# Shaping a nanobody against a bacterial demethylase

The target is a bacterial demethylase, or possibly one domain of it. The site the nanobody addresses combines loops, short stretches of strand and parts of helices.

Target sequence: MNKSLSDDWRRHGQEKYLKGAKLIARDYNPYKPGWDHDHCAFCGDTFSMNEGDIKQGYSTIDSYYWICNQCYDDFKDEFEWQIEDMKE

Starting nanobody (VHH): EVQLVESGGGLVKPGGSLRLSCAASGFTISDVIMAWFRQAPGKEREFVSAIARDGFTMFADSVKGRFTISRDNAKNSLYLQMNSLRAEDTAVYYCAALERTYYGTRRGMEFQYWGQGTLVTVSS

Computed backbone of the complex, before any changes:
Amino acid sequence: MNKSLSDDWRRHGQEKYLKGAKLIARDYNPYKPGWDHDHCAFCGDTFSMNEGDIKQGYSTIDSYYWICNQCYDDFKDEFEWQIEDMKE
Amino acid sequence: EVQLVESGGGLVKPGGSLRLSCAASGFTISDVIMAWFRQAPGKEREFVSAIARDGFTMFADSVKGRFTISRDNAKNSLYLQMNSLRAEDTAVYYCAALERTYYGTRRGMEFQYWGQGTLVTVSS
């Protein structure tokens, strides 16, 4: 079955750049002009301003990487994420 | 009711190519995450590739650069193009779907719908 985190289909090397990262819980805002969507770093689901897409989650401080609420809850202990307050 | 039916498997020599198809019914494939998994004899099922609702693609390291995933929304079908096939690609390949509404029902993101599989054998 799929109880083991080592067997999770979402895992594909993110520890190399996200382990120990500082994250901000926030509303989706594109990384830079011309950037109109992002994908959860783990499941690939879409963040955008379009109807039906994810409108809030967690990002790195520079807003380059995004993580949906479900994947945050599933991986936060393994990745040892630290939540920053006060960012908008 | 939801159905996923794979086809296109067969016997192919190393270095060859195959294209797998998955016909979906009972839901719209662009509303969910679609994926391919595979299971070799004596091994656990493993992730191969996925395509998100907006077309973003994901690949296991072992197939990256050799496999391509695509879909045809008009035919409600998912495809896996497999190139440069190796003996270790031999497996039963499964089509799977993951609905976003699974939130709050289970820990982790488990695919809810599965096809019966199509066999790919890579051998001399």

Numbering runs sequentially along each chain and follows no antibody scheme. All structures here are predicted, and every change in binding is computed from those structures rather than measured.

In the starting model, the target's loop tryptophan W9 lies against binder residues F37 and F47 of the framework and M109 and F111 of CDR3, the third binding loop. CDR2 covers a neighbouring patch: its D54 hydrogen-bonds to target H39 and T46, while its F56 and M58 between them touch target H39, C43 and G44. Binder R53 and R100 both form salt bridges with target D45, and CDR3 reaches the target helix bearing Q70, C71 and D74.

## CDR3 along the target helix

The first variant carries Y103T in CDR3, and it is predicted to perform on par with the starting design. The tyrosine only grazes target Q70, whereas the threonine variant makes a backbone hydrogen bond to it. Other contacts appear, including a salt bridge from binder R106 to target D8, but binder M109 stops resting on target W9 and C71. These changes may cancel, and the swap is not kept.

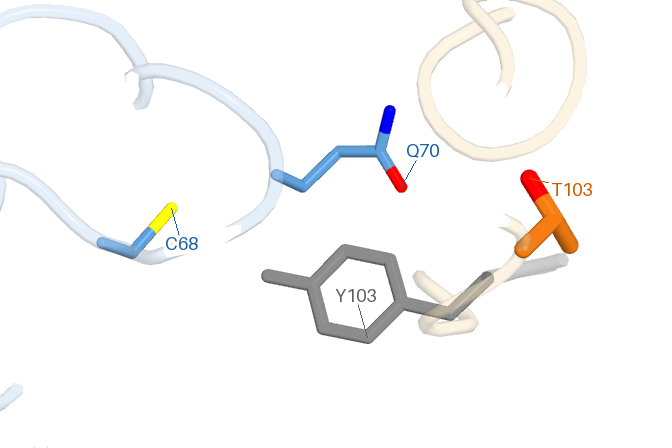
Y103T near target C68 and Q70, with the old side chain in gray, the new one in orange and target residues in blue. Here and below, any dashes link polar atoms that lie close in one sampled model; the description keeps to bonds found in a majority of the models.

For G108S, M109Y and E110K, made together in CDR3, the binding prediction is a gain. Binder position 108 gives up a backbone hydrogen bond to target D74, and position 110 has no steady partner before or after. The new tyrosine keeps the backbone hydrogen bond to target W9 and the packing against target R10, C43 and Q70, but not against W9 or C71.

The whole nanobody also shifts. Its F47 and M58 reach target H12 and its D61 pairs with target K16, while its R53 leaves target D45, G52 and D53. The benefit may come from this new seating, and no single swap can claim it. All three are carried forward.

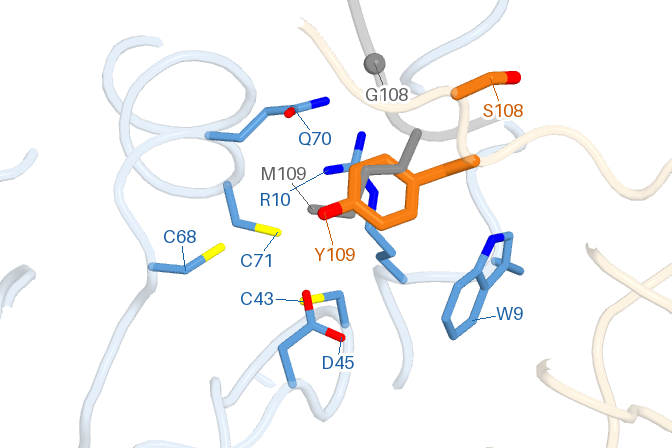
M109Y and G108S among target residues including W9, R10, C43 and Q70.

With F56Y in CDR2 and Y109M in CDR3, the modelled association seems to improve. Binder Y56 lies on target H39 and G44 just as the phenylalanine does. The restored methionine keeps the backbone bond to target W9 and the packing on target R10 and C43, without the tyrosine's contact with Q70. A hydroxyl may suit the polar surroundings of the histidine, or a flexible methionine may fit its niche more easily, but the contacts do not settle which. This variant becomes the best design so far.

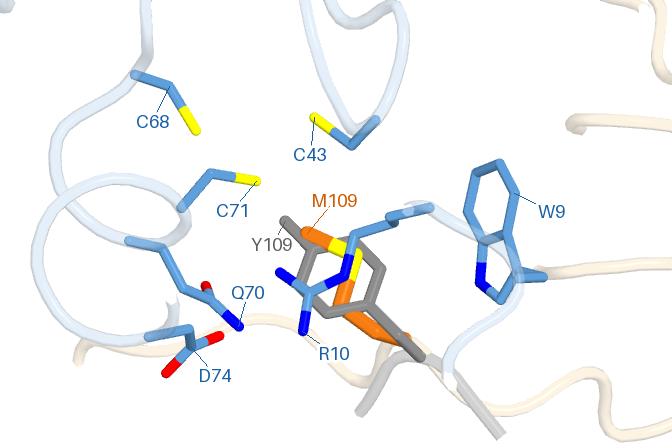
Y109M with target W9, R10, C43 and Q70 among its neighbours.

## CDR2 and the surface around target D45

After M58I in CDR2 and R106L and R107N in CDR3, the interface is predicted to be far less stable. In the best design so far, binder M58 spans target W9, H12, C43 and G44. Binder R106 leans on target Q70 and pairs with D74, and binder R107 pairs with target D45 and makes a backbone hydrogen bond to Q70. The variant cannot be placed reliably, so its contacts are unknown. Removing positive charges opposite acidic residues is a plausible cost, as is the branched shape of isoleucine. The swaps are dropped.

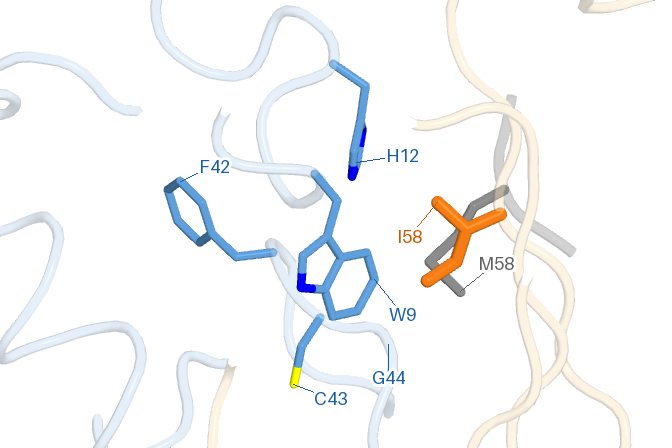
M58I beside target W9, H12, F42, C43 and G44.

The variant with I33F in CDR1 and Y56D in CDR2 is expected to perform far worse than the best design so far. Binder I33 only brushes target W9 and C43, and a phenylalanine may be too bulky there. Aspartate at 56 removes the ring that covers target H39 and G44 and adds a negative charge near binder D54. Either swap could be responsible, and the model offers no dependable arrangement to inspect.

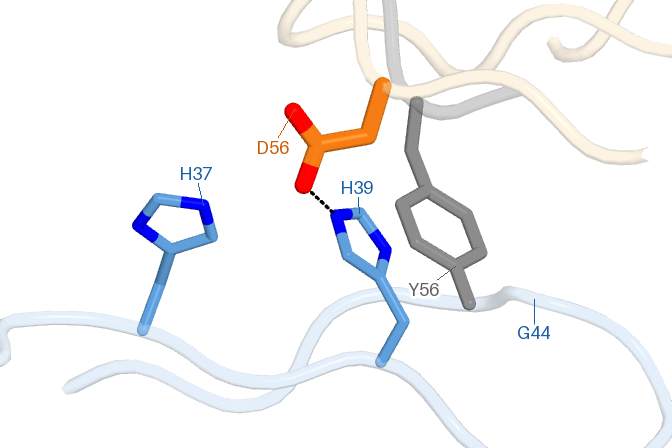
Y56D with target H37, H39 and G44.

For F59Q in CDR2, the computed verdict on binding is no change. Both side chains make only glancing contact with target H12. Since an aromatic ring and a polar amide serve about equally, this position probably contributes little to the interface. F59 stays.

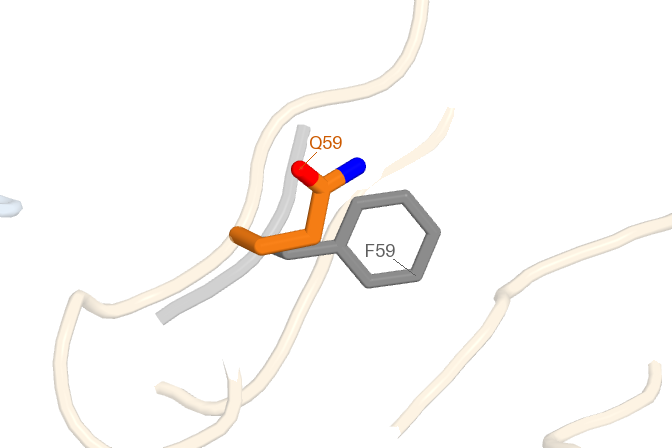
F59Q, with no target residue near enough to be drawn.

With R100Y in CDR3, the predicted association with the target improves. The arginine forms a salt bridge with target D45, which the tyrosine hardly reaches, so the contacts alone do not explain the gain. One possibility is that binder R107 already satisfies this aspartate, and a second arginine adds more in charge repulsion and desolvation than it repays. Y100 joins the best design so far.

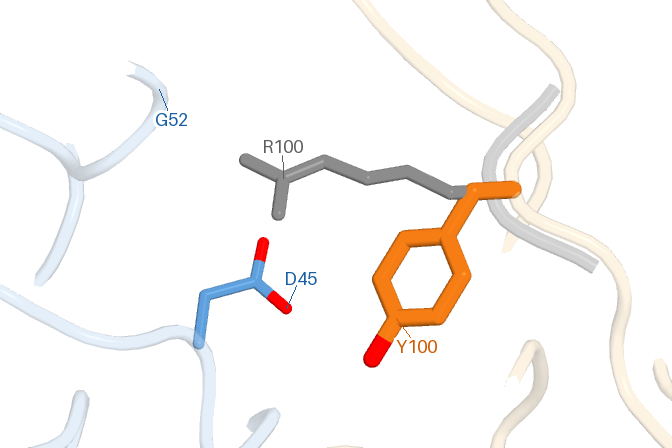
R100Y near target D45 and G52.

The interface after I33L, M58S and R107H, one swap in each CDR, is computed to be much less stable. No trustworthy bound structure emerges. Beforehand, binder I33 and M58 both touch target W9, and binder R107 pairs with target D45. Serine is probably too short to match the reach of methionine, and a mostly neutral histidine is a poor stand-in for arginine, though the three effects cannot be separated. None is kept.

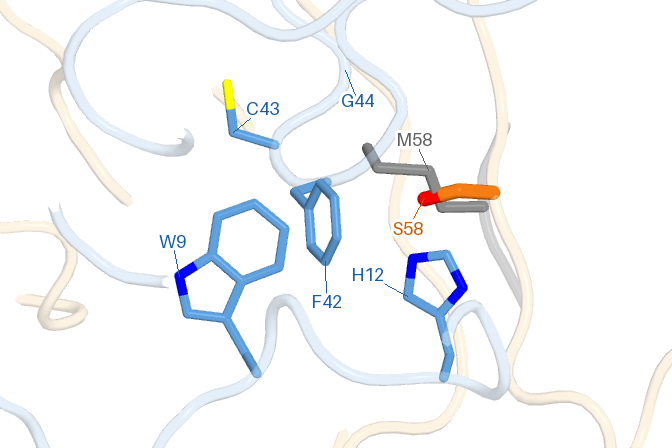
M58S facing target W9, H12, F42, C43 and G44.

Against the target, the variant with R107I alone is predicted to do far worse than the best design so far. Isoleucine loses both the salt bridge to target D45 and the backbone bond to target Q70. The disturbance spreads: binder R106 lets go of target Q70 and D74, and binder L98 of target W9. Binder R53 takes up target D45, evidently without making good the loss. This suggests that R107 both supplies a charge and holds CDR3 in position, and it is retained.

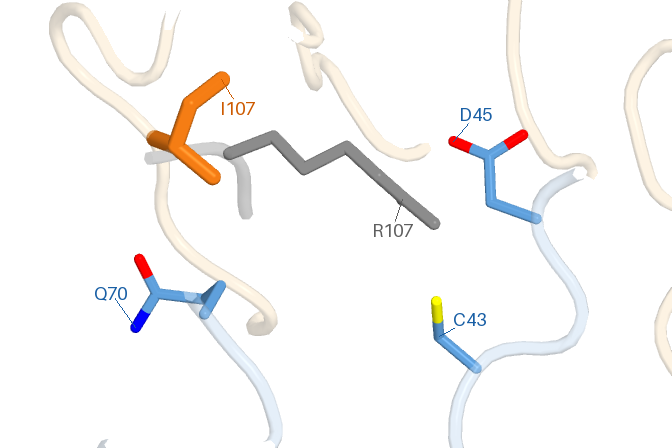
R107I alongside target C43, D45 and Q70.

## The patch around target H39 and G44

For Y56N in CDR2 with M109T in CDR3, the predicted effect on binding is a large loss. The asparagine still meets target H39 but no longer G44. The threonine keeps the backbone bond to target W9 and touches R10, but falls short of C43. Binder I33 also leaves target W9, although binder R53 and Y100 gain contact with target D45. Both new side chains are smaller and seem to leave surface uncovered, and neither is adopted.

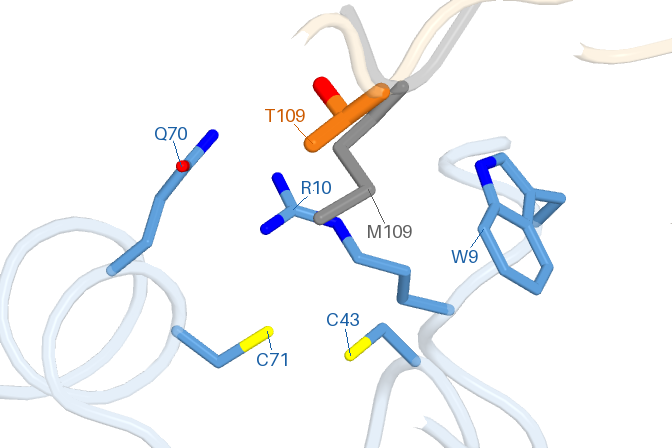
M109T amid target W9, R10, C43, Q70 and C71.

With Y56S and Y100N, the modelled association deteriorates sharply. Two binder tyrosines give way to small polar residues, and the nanobody finds no well-defined position. Because Y56 lies against target H39 and G44 while Y100 only skims target D45, the first swap is the likelier cause, although the pair does not prove it. Both tyrosines remain.

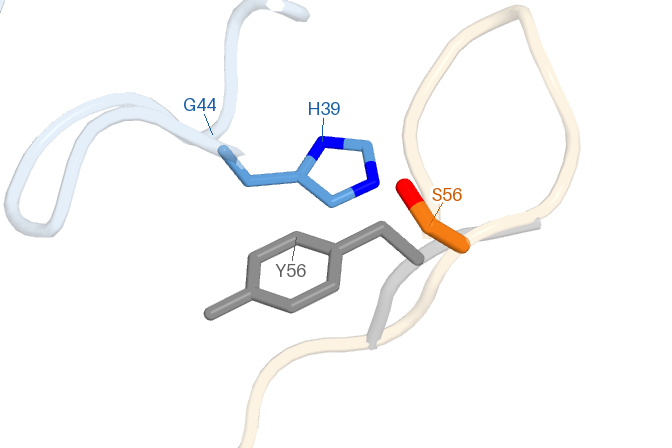
Y56S next to target H39 and G44.

After M58L and F59V in CDR2 and Y100H in CDR3, the modelled interface is plausibly less stable. Leucine reaches the same target residues as methionine: W9, H12, C43 and G44. Binder positions 59 and 100 stay at the fringe of target H12 and D45, respectively. Elsewhere, binder I33 loses target W9 and binder M109 gains target Q70. Such small differences do not clearly account for the decline, and the variant is set aside.

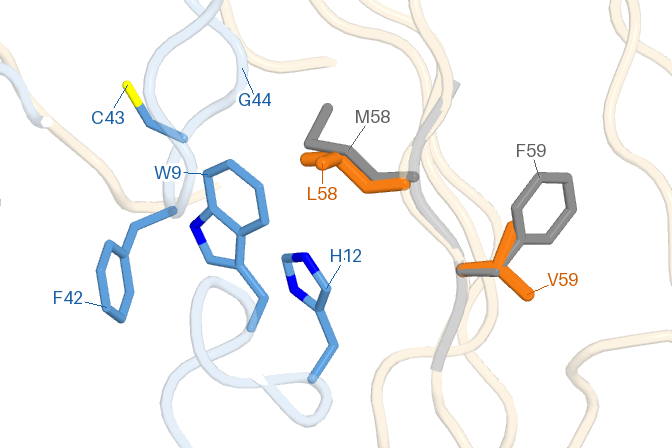
M58L and F59V with target W9, H12, F42, C43 and G44.

The Y56Q variant performs far worse in the prediction than the best design so far. It yields no reliable complex, but here the cause is a single swap. Glutamine can form hydrogen bonds, yet it lacks the broad, rigid face that tyrosine lays over target H39 and G44. Together with the aspartate, asparagine and serine variants, and the same contacts made by phenylalanine, this points to a need for an aromatic ring. Y56 is kept.

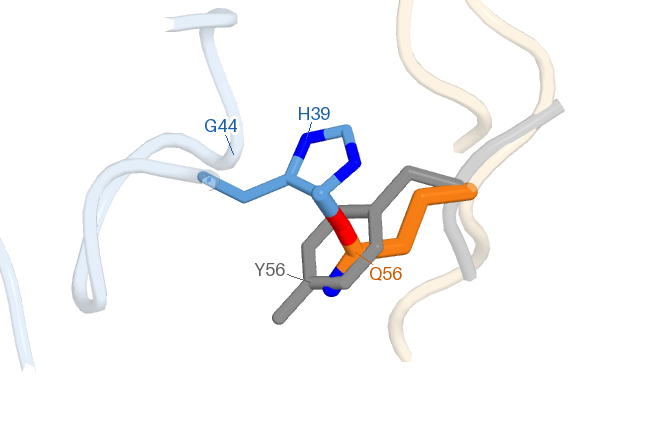
Y56Q by target H39 and G44.

## Target W9 and its surroundings

The binding forecast for I33D in CDR1 with R106S and M109Q in CDR3 is a large loss. The original residues contribute packing on target W9, a salt bridge to target D74 and packing on target R10 and C43, respectively. The variant's own placement is uncertain. It makes two hydrophobic positions charged or polar and removes a complementary charge, any of which could hurt, and it is not carried forward.

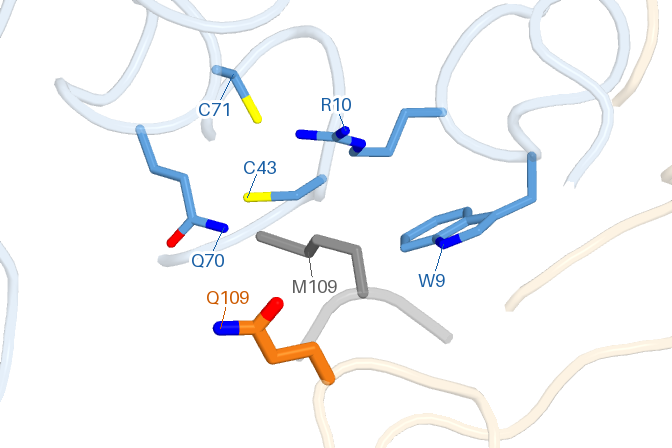
M109Q laid onto the earlier design's pose, with target W9, R10, C43, Q70 and C71.

With F59L in CDR2, the predicted association seems to hold. Leucine, like phenylalanine, scarcely meets target H12, and an added contact between binder M109 and target Q70 brings no evident benefit. The result agrees with F59Q in marking this position as tolerant. The best design so far is unchanged.

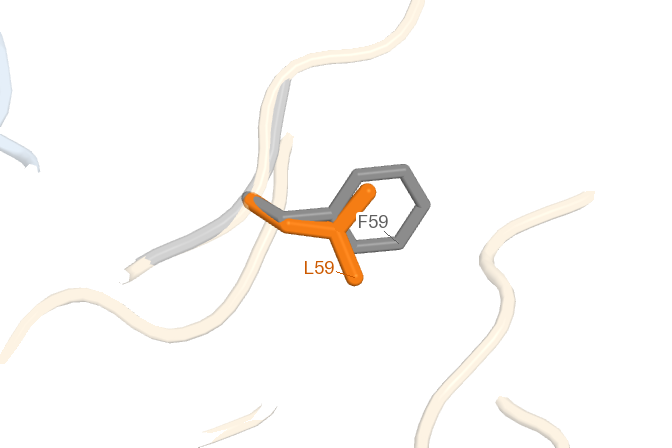
F59L, shown without target residues because none lies close enough.

Following I33D in CDR1 and R107V in CDR3, the interface is expected to be far less stable. The model gives no convincing placement. Valine cannot form the salt bridge to target D45, and the R107I result suggests that losing this arginine could be enough by itself. A carboxylate against the ring of target W9 is probably unfavourable too, but this variant cannot establish that. Both swaps are discarded.

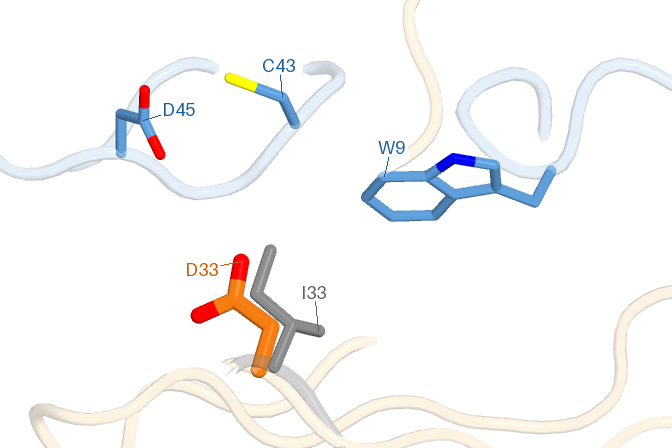
I33D superimposed on the earlier design's pose, near target W9, C43 and D45.

The F111D variant, altered only in CDR3, is computed to fare far worse than the best design so far. Binder F111 belongs to the hydrophobic cluster around target W9, and with aspartate there the binding arrangement is no longer well defined. The likely reason is that the swap removes aromatic packing and puts a strongly hydrated charge in a nonpolar setting. F111 stays.

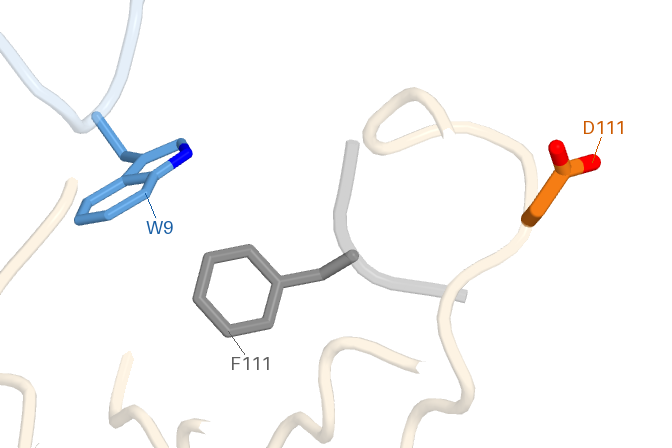
F111D and target W9.

For R107N, M109Q and K110Q, all in CDR3, the model calls a large loss of binding. No dependable contacts can be read from the variant. Binder K110 has no steady partner to lose, so suspicion falls on R107, which pairs with target D45, and M109, which sits against target R10 and C43. Neutral amides would reproduce neither the charge of one nor the hydrophobic character of the other. The variant is dropped.

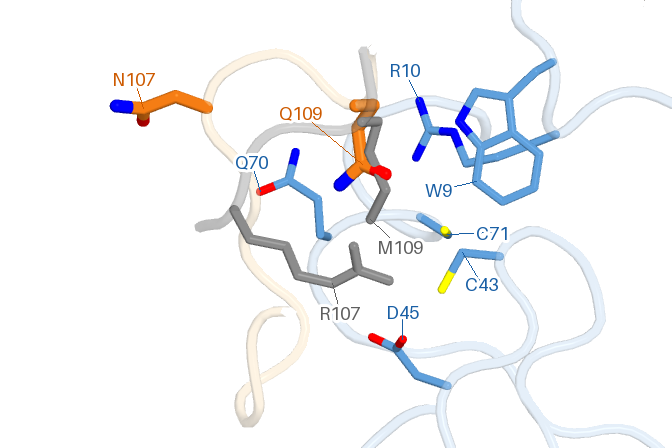
M109Q and R107N near target residues including W9, R10, C43, D45 and Q70.

With T105Q and M109D in CDR3, the association is predicted to deteriorate greatly. Binder position 105 loses only a faint contact with target Q70. The aspartate keeps the backbone bond to target W9 and even forms a salt bridge with target R10, but it gives up methionine's packing and sits close to target D8 and D74. Repulsion and lost packing probably outweigh the new ion pair, though the swap is not tested alone. Neither change is kept.

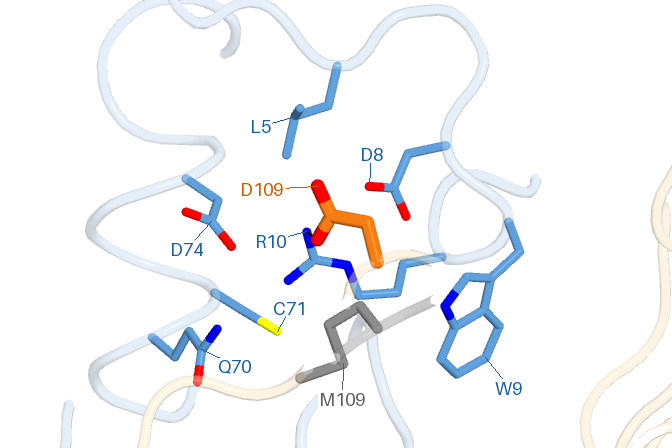
M109D among target residues including D8, W9, R10 and D74.

## The interface as a whole

The best design overall is the one reached with R100Y. It differs from the start by F56Y, R100Y, G108S and E110K, with position 109 back at methionine. It is predicted to bind far better than the starting design, and its modelled interface carries moderate confidence.

Final nanobody: EVQLVESGGGLVKPGGSLRLSCAASGFTISDVIMAWFRQAPGKEREFVSAIARDGYTMFADSVKGRFTISRDNAKNSLYLQMNSLRAEDTAVYYCAALEYTYYGTRRSMKFQYWGQGTLVTVSS

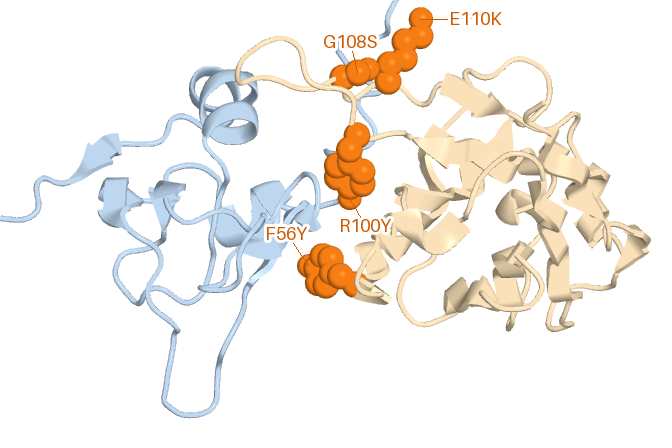
The whole final complex, with the target in pale blue, the binder in pale orange and side chains that differ from the start as orange spheres.

The predictions favor a binder that surrounds target W9 with hydrophobic side chains, here I33, F37, F47, M58, L98 and F111, with the most direct evidence for F111. They also favor an aromatic ring at binder position 56 over target H39 and G44, and an arginine at 107 facing target D45. Methionine suits binder positions 58 and 109, and arginine suits 106 opposite target D74, although these were only changed alongside other positions, and tyrosine is also accommodated at 109. Binder D54 and D61 add polar links to target H39, T46 and K16, whose importance is untested.

Binder position 59 tolerates varied side chains, 103 accepts threonine, and 100 does better with tyrosine than with a second arginine for target D45. The predictions argue against acidic residues in the cluster around target W9, against small or polar replacements for the packing residues at binder positions 56, 58 and 109, and against removing the arginine at 107.